Designing a minibinder against a putative quinol monooxygenase

How does a small helical protein grip a surface where greasy side chains sit among charged ones? It has to cover the nonpolar groups without stranding polar ones away from water. That is the problem posed by this site on a putative quinol monooxygenase from Sediminibacterium.

The target sequence: MSQYALNTRFSAHPDKGDELLSLLMKANNIVSAAKGCRLYLISHEAEDKDVFWVNELWDTREDHAISLALDGSKELMVEAAHILAHEPKQVVLTPVGGKGAEG

The starting binder, 80 residues long: DIEREFEAFIELLKELKSKTTRAFERFLLNMALDDAEDALDIYRRMKRNGRFDEDDVREFKALYMAMLPQYYVYLESEKQ

Predicted complex (target, then binder):
């Protein structure tokens, strides 16, 4: 079974980048305890502190799906509706190798 | 009939998506739609082949588990 990866671009309303970072760090706290989460890297664009990318790596698609139902996940998603200026852009990926892939 | 239930849910999600104007709510509905459509495709393949192989069953269950929380978050967000 292949690992499951996602890269997601989040755009906060102008000057709400700190709020978005706080929200993403709360999400990190939830997924860090979740089964199968191997990476949850939060970055802002080098020249725009209101735009973030999250790179995720999961052992399975199932593990990621279960994390969406964990306590706190729903509340964070509802909070996101007030912070995000645009629909997130997300790309689902199948890792095929490299440092970080499968250990 | 599982196939009809998924088709009905997909139609509901499409209708809700056409009415929502909020960016993150649209994103949630899109993710739920993608998962639901993928789950239905897997189910149809298993029916056509007459086999319920372990990997397909696992993937179907994961997609089913993902689409419901996304829809429920949408419902909760819409109330506000």
């Amino acid at each position: 079974m292949s690992q499951y990866a996602l890269n997601t671009r989040f755009s906060a309303h102008p000057d709400k980048g700190d709020e978005l970072l706080s929200l993403l760090m709360k999400a990190n706290n939830i997924v860090s305890a979740a089964k199968g989460c191997r990476l949850y890297l939060i970055s802002h664009e080098a020249e725009d502190k209101d735009v973030f990318w999250v790179n995720e790596l999961w052992d399975t698609r199932e593990d990621h799906a279960i994390s969406l139902a964990l306590d706190g996940s729903k509340e964070l998603m509802v909070e996101a509706a007030h912070i995000l200026a645009h629909e997130p852009k997300q790309v689902v990926l199948t890792p095929v190798g490299g440092k970080g892939a499968e250990g | 009939d599982i196939e009809r239930e998924f088709e009905a849910f997909i139609e509901l999600l499409k209708e809700l998506k056409s009415k929502t104007t909020r960016a993150f709510e649209r994103f949630l509905l899109n993710m739920a739609l993608d998962d639901a459509e993928d789950a239905l495709d897997i189910y149809r393949r298993m029916k056509r082949n007459g086999r319920f192989d372990e990997d397909d069953v696992r993937e179907f269950k994961a997609l089913y588990m993902a689409m419901l929380p996304q829809y429920y978050v949408y419902l909760e967000s819409e109330k506000q």

All structures and binding effects here are predictions, not measurements. The binder meets the target with its second and third helices. Each design mutates the best binder so far, called the parent, which stays in place until a design improves on it.

1. The first design puts asparagine in place of Leu28 in helix 2 and methionine in place of Leu63 in helix 3. Leu28 grazes the target's Met77, and Leu63 rests against its Arg61. Carrying both mutations, the binder is predicted to bind much like the parent, which stays. The new side chains make the same contacts, which may explain why little changes.

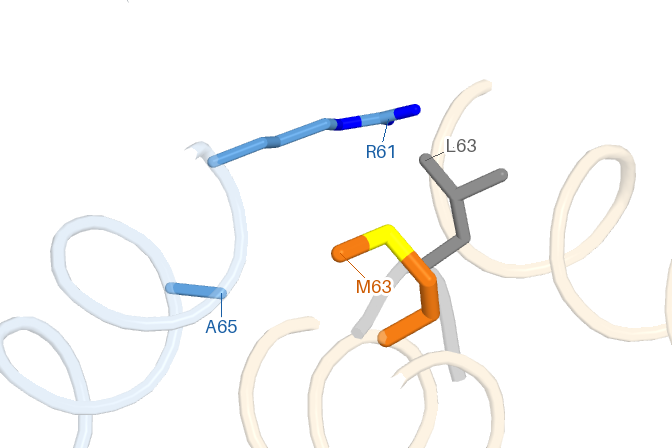
Methionine in place of Leu63 near target Arg61 and Ala65, with the old side chain gray, the new one orange and target residues blue. Throughout, dashed lines are the polar contacts of just the one model drawn; the discussion ignores those that don't recur across predictions.

2. Lysine goes in place of Met31 in helix 2, and threonine in place of Pro69 in helix 3. Met31 brushes Gln90 on a target strand, and Pro69 touches target Ala69. Where these mutations are made, predicted affinity climbs sharply, giving a new parent. Lys31 hydrogen-bonds to Gln90, Thr69 lies against target Leu68 and Lys74, and binder Met65 reaches Ala69. Both the new bond and the removal of a mid-helix proline could contribute.

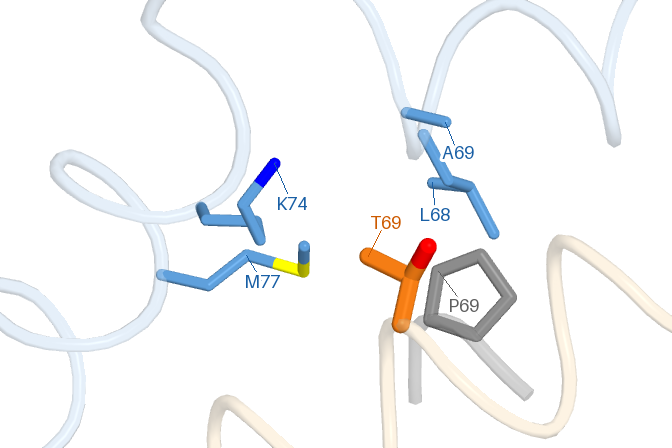
Threonine in place of Pro69, with target Leu68, Ala69, Lys74 and Met77.

3. Tyrosine goes in place of Phe24, a helix 2 residue nestled among target Met77, Ala80, Ala81, Leu84 and Pro88. Taken on its own, the mutation is predicted to disfavor binding and is dropped. The ring keeps its neighbors and adds a hydrogen bond to the Met77 backbone. Binder Gln80 gains target His82, while binder Met65 loses target Ala69. In this parent, the bond may not repay the cost of taking a hydroxyl out of water.

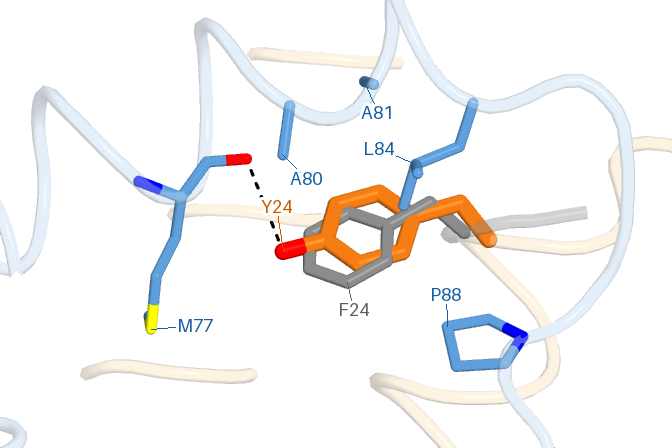
Tyrosine in place of Phe24 among target Met77, Ala80, Ala81, Leu84 and Pro88.

4. This design has valine in place of Phe24, tyrosine in place of Phe27, threonine in place of Ala62 and serine in place of Glu76. Phe24 occupies that nonpolar patch, Phe27 covers target Glu87, Pro88 and Gln90, and from helix 3, Ala62 and Glu76 touch target Glu62 and Val78 respectively. Against the parent, the computed outcome is strongly negative. The binder cannot be placed reliably, so its contacts are unknown. Losing the Phe24 ring is one plausible cause.

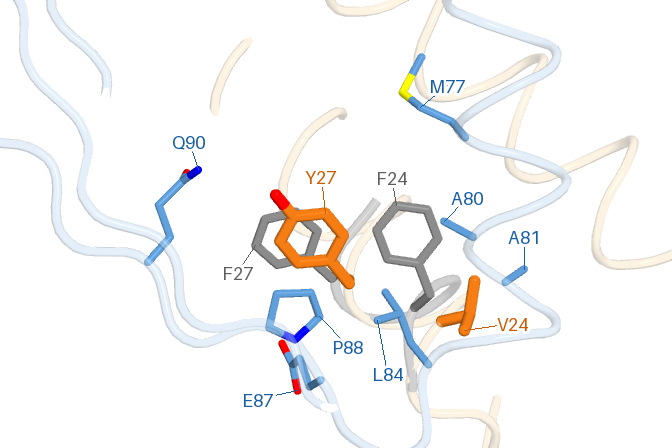
Valine in place of Phe24 and tyrosine in place of Phe27, overlaid on the parent's bound position near target Met77, Leu84, Glu87, Pro88 and Gln90.

5. Lysine goes in place of Glu59, which sits in helix 3 against the target's Glu62. Carrying it, the binder is predicted to be stronger than the parent and replaces it. Lys59 still touches Glu62 without a salt bridge, so relief of repulsion between two acids is the likely reason. Binder Tyr72 and Gln80 also pick up target Lys74 and His82, while binder Glu76 leaves target Val78.

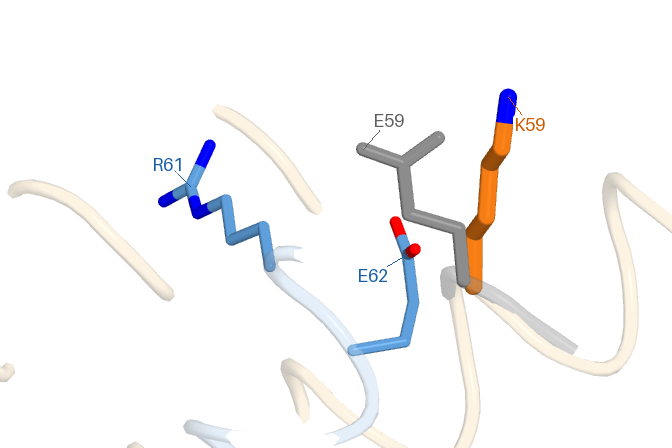
Lysine in place of Glu59, beside target Arg61 and Glu62.

6. Next come proline in place of Ala23 in helix 2 and tyrosine in place of Arg58 in helix 3. Ala23 meets a target loop at His86 and Glu87, while Arg58 has no lasting partner. With these mutations, modelled affinity rises, and this becomes the parent. Pro23 adds target Ala85 to its contacts, and Tyr58 lies across target Glu62 and Ile66. Either addition could account for the gain.

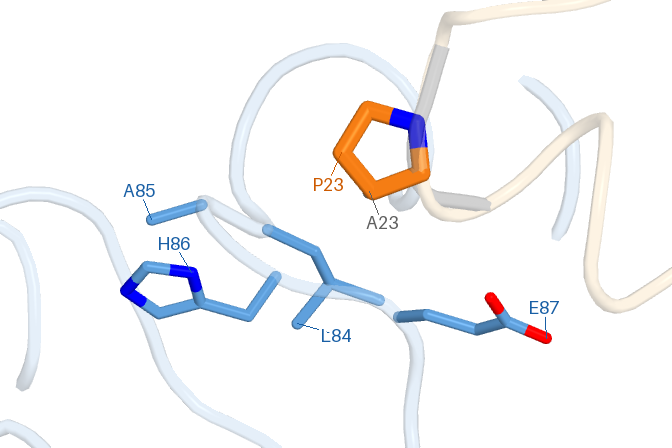
Proline in place of Ala23, along target Leu84, Ala85, His86 and Glu87.

7. Helix 2 takes alanine in place of Arg26 and tryptophan in place of Phe27. Arg26 forms a salt bridge with target Glu87, and Phe27 covers Glu87, Pro88 and Gln90. Together, the mutations appear to disfavor binding in the model. Trp27 keeps the ring's contacts and binder Tyr58 gains a hydrogen bond to target Asp63, but Ala26 has no steady partner and binder Asn30 loses its bond to Glu87. Leaving that acid without its polar partners probably costs something.

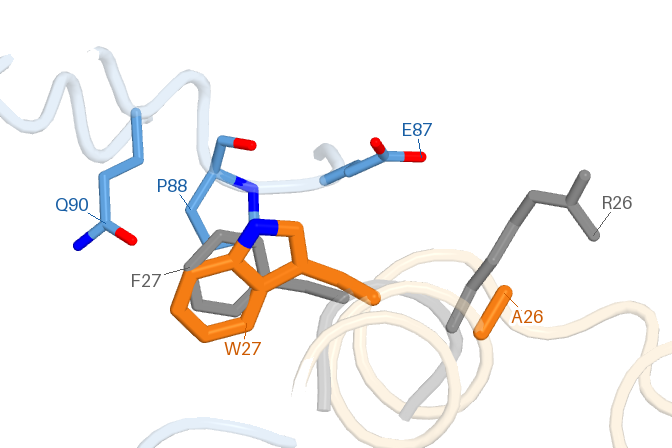
Tryptophan in place of Phe27 and alanine in place of Arg26, with target Glu87, Pro88 and Gln90.

8. Tyrosine goes in place of Leu28, which skims target Met77, and histidine in place of Lys31, which hydrogen-bonds to target Gln90. The computed outcome is negative for binding relative to the parent. His31 keeps the bond and Tyr28 settles onto Met77, but binder Phe24 loses Met77, and binder Pro23 and Arg26 loosen on the target loop. The added ring may displace its neighbors, though the histidine could also matter.

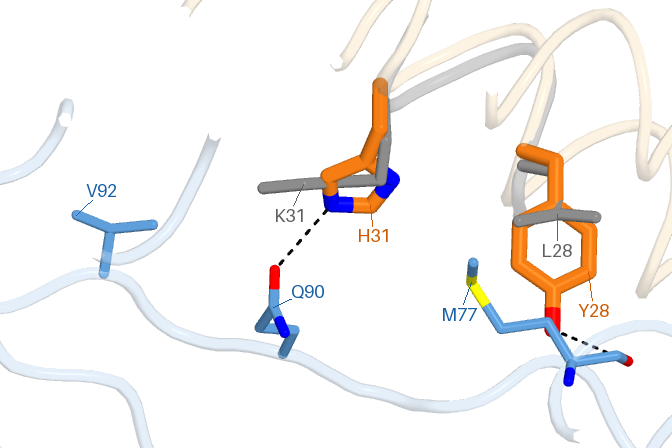
Histidine in place of Lys31 and tyrosine in place of Leu28, with target Met77, Gln90 and Val92.

9. Helix 2 now takes glutamine in place of Arg26 and glutamate in place of Asp38. The old residues form salt bridges with target Glu87 and Arg61 respectively. Carrying the pair, the binder is expected to be weaker than the parent. Both new residues touch the same partners, but both bridges are gone, which likely explains the loss. Glutamate keeps aspartate's charge, so its extra length may spoil the geometry.

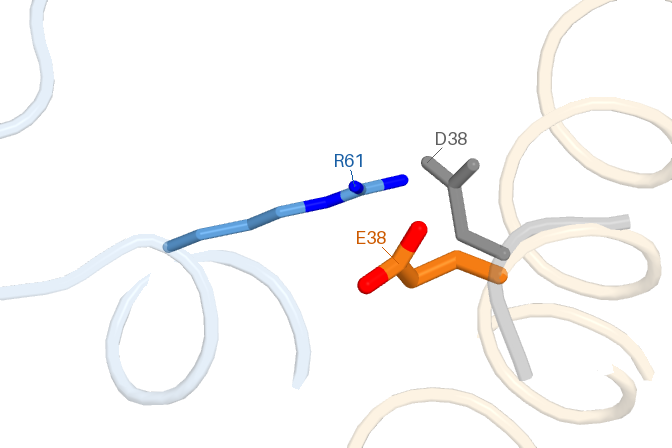
Glutamate in place of Asp38, beside target Arg61.

10. Glycine goes in place of Ala62, whose methyl group sits against the target helix at Glu62 and Ile66. Where this single mutation is made, predicted affinity falls steeply. Gly62 makes only glancing contact with target Ala65 and Ile66. The missing methyl probably leaves a gap, and glycine's flexibility may also weaken helix 3.

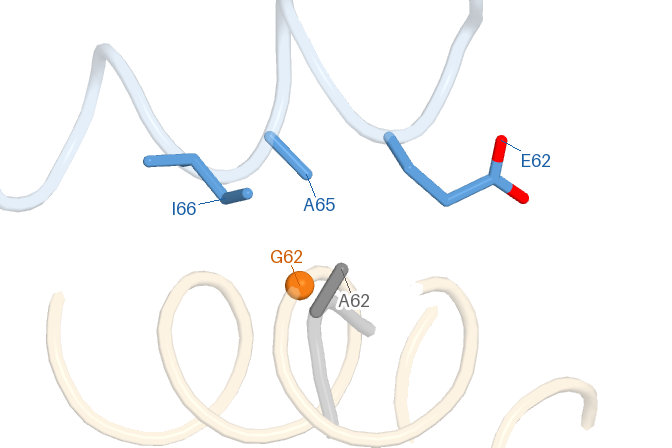
Glycine in place of Ala62, facing target Glu62, Ala65 and Ile66.

11. This design combines methionine in place of Pro23, alanine in place of Asn30, leucine in place of Lys59 and glycine in place of Ala62. Pro23 lines the target loop, Asn30 hydrogen-bonds to its Glu87, and the other two touch target Glu62. Taken together, they are predicted to disfavor binding heavily. Met23 misses target Ala85, and Glu87 loses its bonds to binder positions 26 and 30, although Leu59 adds target Arg61. Given design 10, the glycine alone could explain the drop.

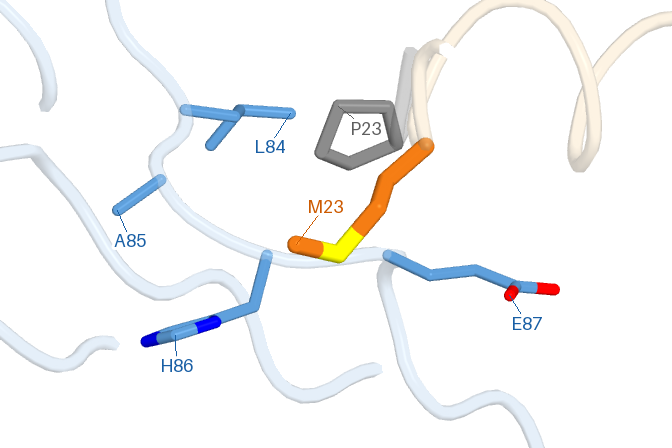
Methionine in place of Pro23, along target Leu84, Ala85, His86 and Glu87.

12. Valine goes in place of Asp35 in helix 2, and alanine in place of Val73 in helix 3. Asp35 forms a salt bridge with target Arg61, and Val73 touches target Lys74, Met77 and Val78. The computed outcome is roughly flat, so the parent stays. The bridge disappears and Ala73 keeps only Met77. New contacts from binder Leu28, Ala66 and Thr69 to target Met77, Leu68 and Ala69 may compensate.

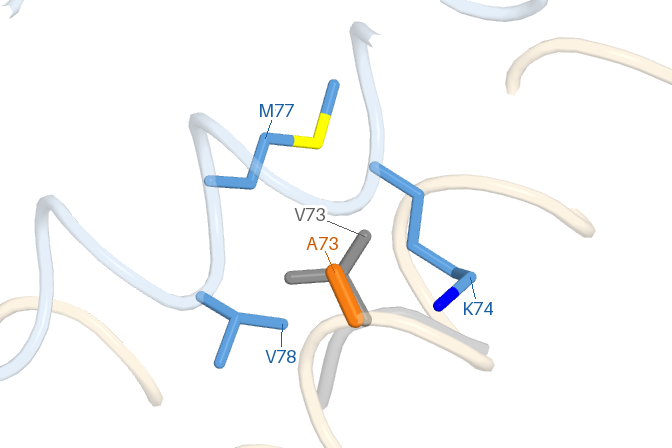
Alanine in place of Val73, with target Lys74, Met77 and Val78.

13. Here the binder has tyrosine in place of Phe24, tryptophan in place of Phe27, asparagine in place of Asp35 and glutamine in place of its own Leu68. The phenylalanines both touch target Pro88 and its surroundings, Asp35 pairs with target Arg61, and the leucine has no regular partner. Carrying all four, the binder is predicted to be stronger and becomes the parent. Tyr24 and Trp27 hydrogen-bond to the target backbone at Met77 and Pro88, Asn35 to Arg61, and binder Tyr58 to target Asp63. Both ring mutations appeared in weaker designs, so context seems to matter, and no single mutation can take the credit.

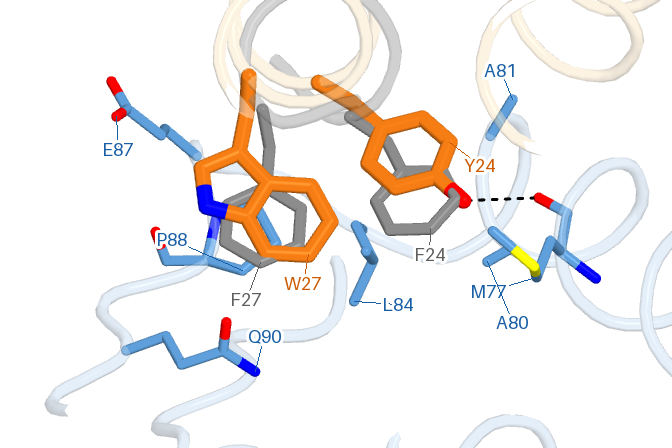
Tyrosine in place of Phe24 and tryptophan in place of Phe27, with target residues including Met77, Leu84, Glu87, Pro88 and Gln90.

14. Valine goes in place of both Trp27, which spans target Glu87, Pro88 and Gln90, and Thr69, which touches target Leu68 and Lys74. With these mutations, modelled affinity drops far below the parent's. Val27 reaches only Glu87 and cannot make the bond to the Pro88 backbone, whereas Val69 adds target Ala69 and Met77. The lost ring is the likelier cause.

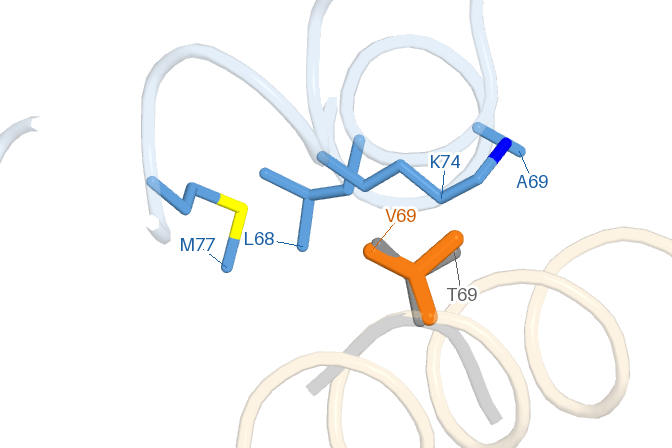
Valine in place of Thr69, with target Leu68, Ala69, Lys74 and Met77.

15. Helix 3 takes leucine in place of Met65, which touches target Ala69, and tryptophan in place of Tyr72, which leans on target Lys74. Together they appear about neutral for predicted binding, and the parent stays. Both contacts persist, suggesting that these positions tolerate similar side chains.

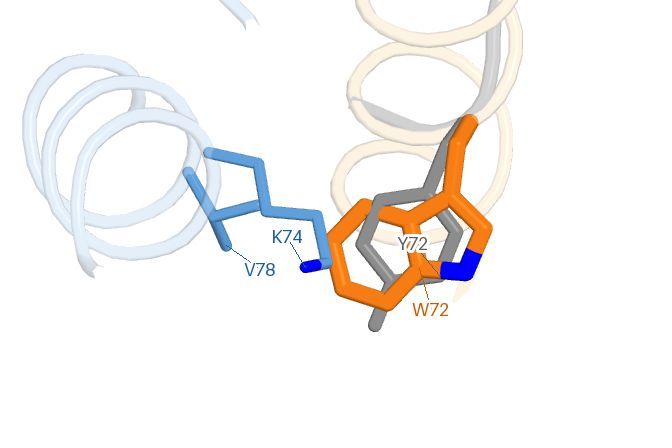
Tryptophan in place of Tyr72, near target Lys74 and Val78.

16. This design has proline in place of Lys31, valine in place of Lys59, serine in place of Ala62 and lysine in place of Met65. Lys31 bonds to target Gln90, while the others line the target's Glu62, Ile66 and Ala69. Against the parent, the computed outcome is strongly negative. The three helix 3 replacements keep their contacts, but the Gln90 bond is lost, as is the one from binder Tyr58 to target Asp63. A proline in the middle of helix 2 may also distort it.

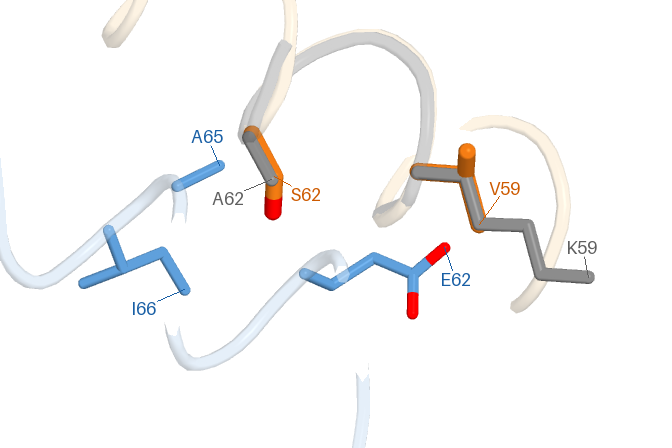
Serine in place of Ala62 and valine in place of Lys59, facing target Glu62, Ala65 and Ile66.

The best binder overall is design 13, which also carries the mutations from designs 2, 5 and 6. It is predicted to bind far better than the starting binder, with a confidently modelled interface.

Its sequence: DIEREFEAFIELLKELKSKTTRPYERWLLNKALDNAEDALDIYRRMKRNGRFDEDDVYKFKALYMAMQTQYYVYLESEKQ

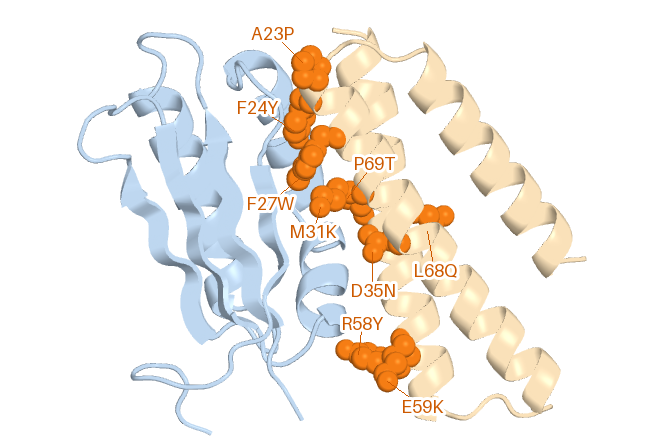
The final complex, with the target pale blue, the binder pale orange and side chains that differ from the start as orange spheres.

On helix 2, the predictions favor large aromatic residues at positions 24 and 27, covering the target's nonpolar patch and the loop around Pro88. Tyrosine and tryptophan there can bond to the target backbone, though they come with a gain only in combination with each other and further mutations. Polar partners surround these rings: Arg26 near target Glu87, a hydrogen-bonding Lys31 for target Gln90, and Asp38 for target Arg61. Binder position 35 need not be charged.

On helix 3, the predictions favor lysine over glutamate at position 59, facing target Glu62, and alanine at position 62, both supported by single mutations. Binder Tyr58 and Thr69 each belong to a favorable pair, while positions 65, 72 and 73 seem more forgiving. The changes to avoid are glycine at binder position 62, an acid beside target Glu62 and, on the less direct evidence of combined mutations, shrinking the helix 2 rings, breaking the salt bridges of Arg26 and Asp38, or putting proline in the middle of a helix.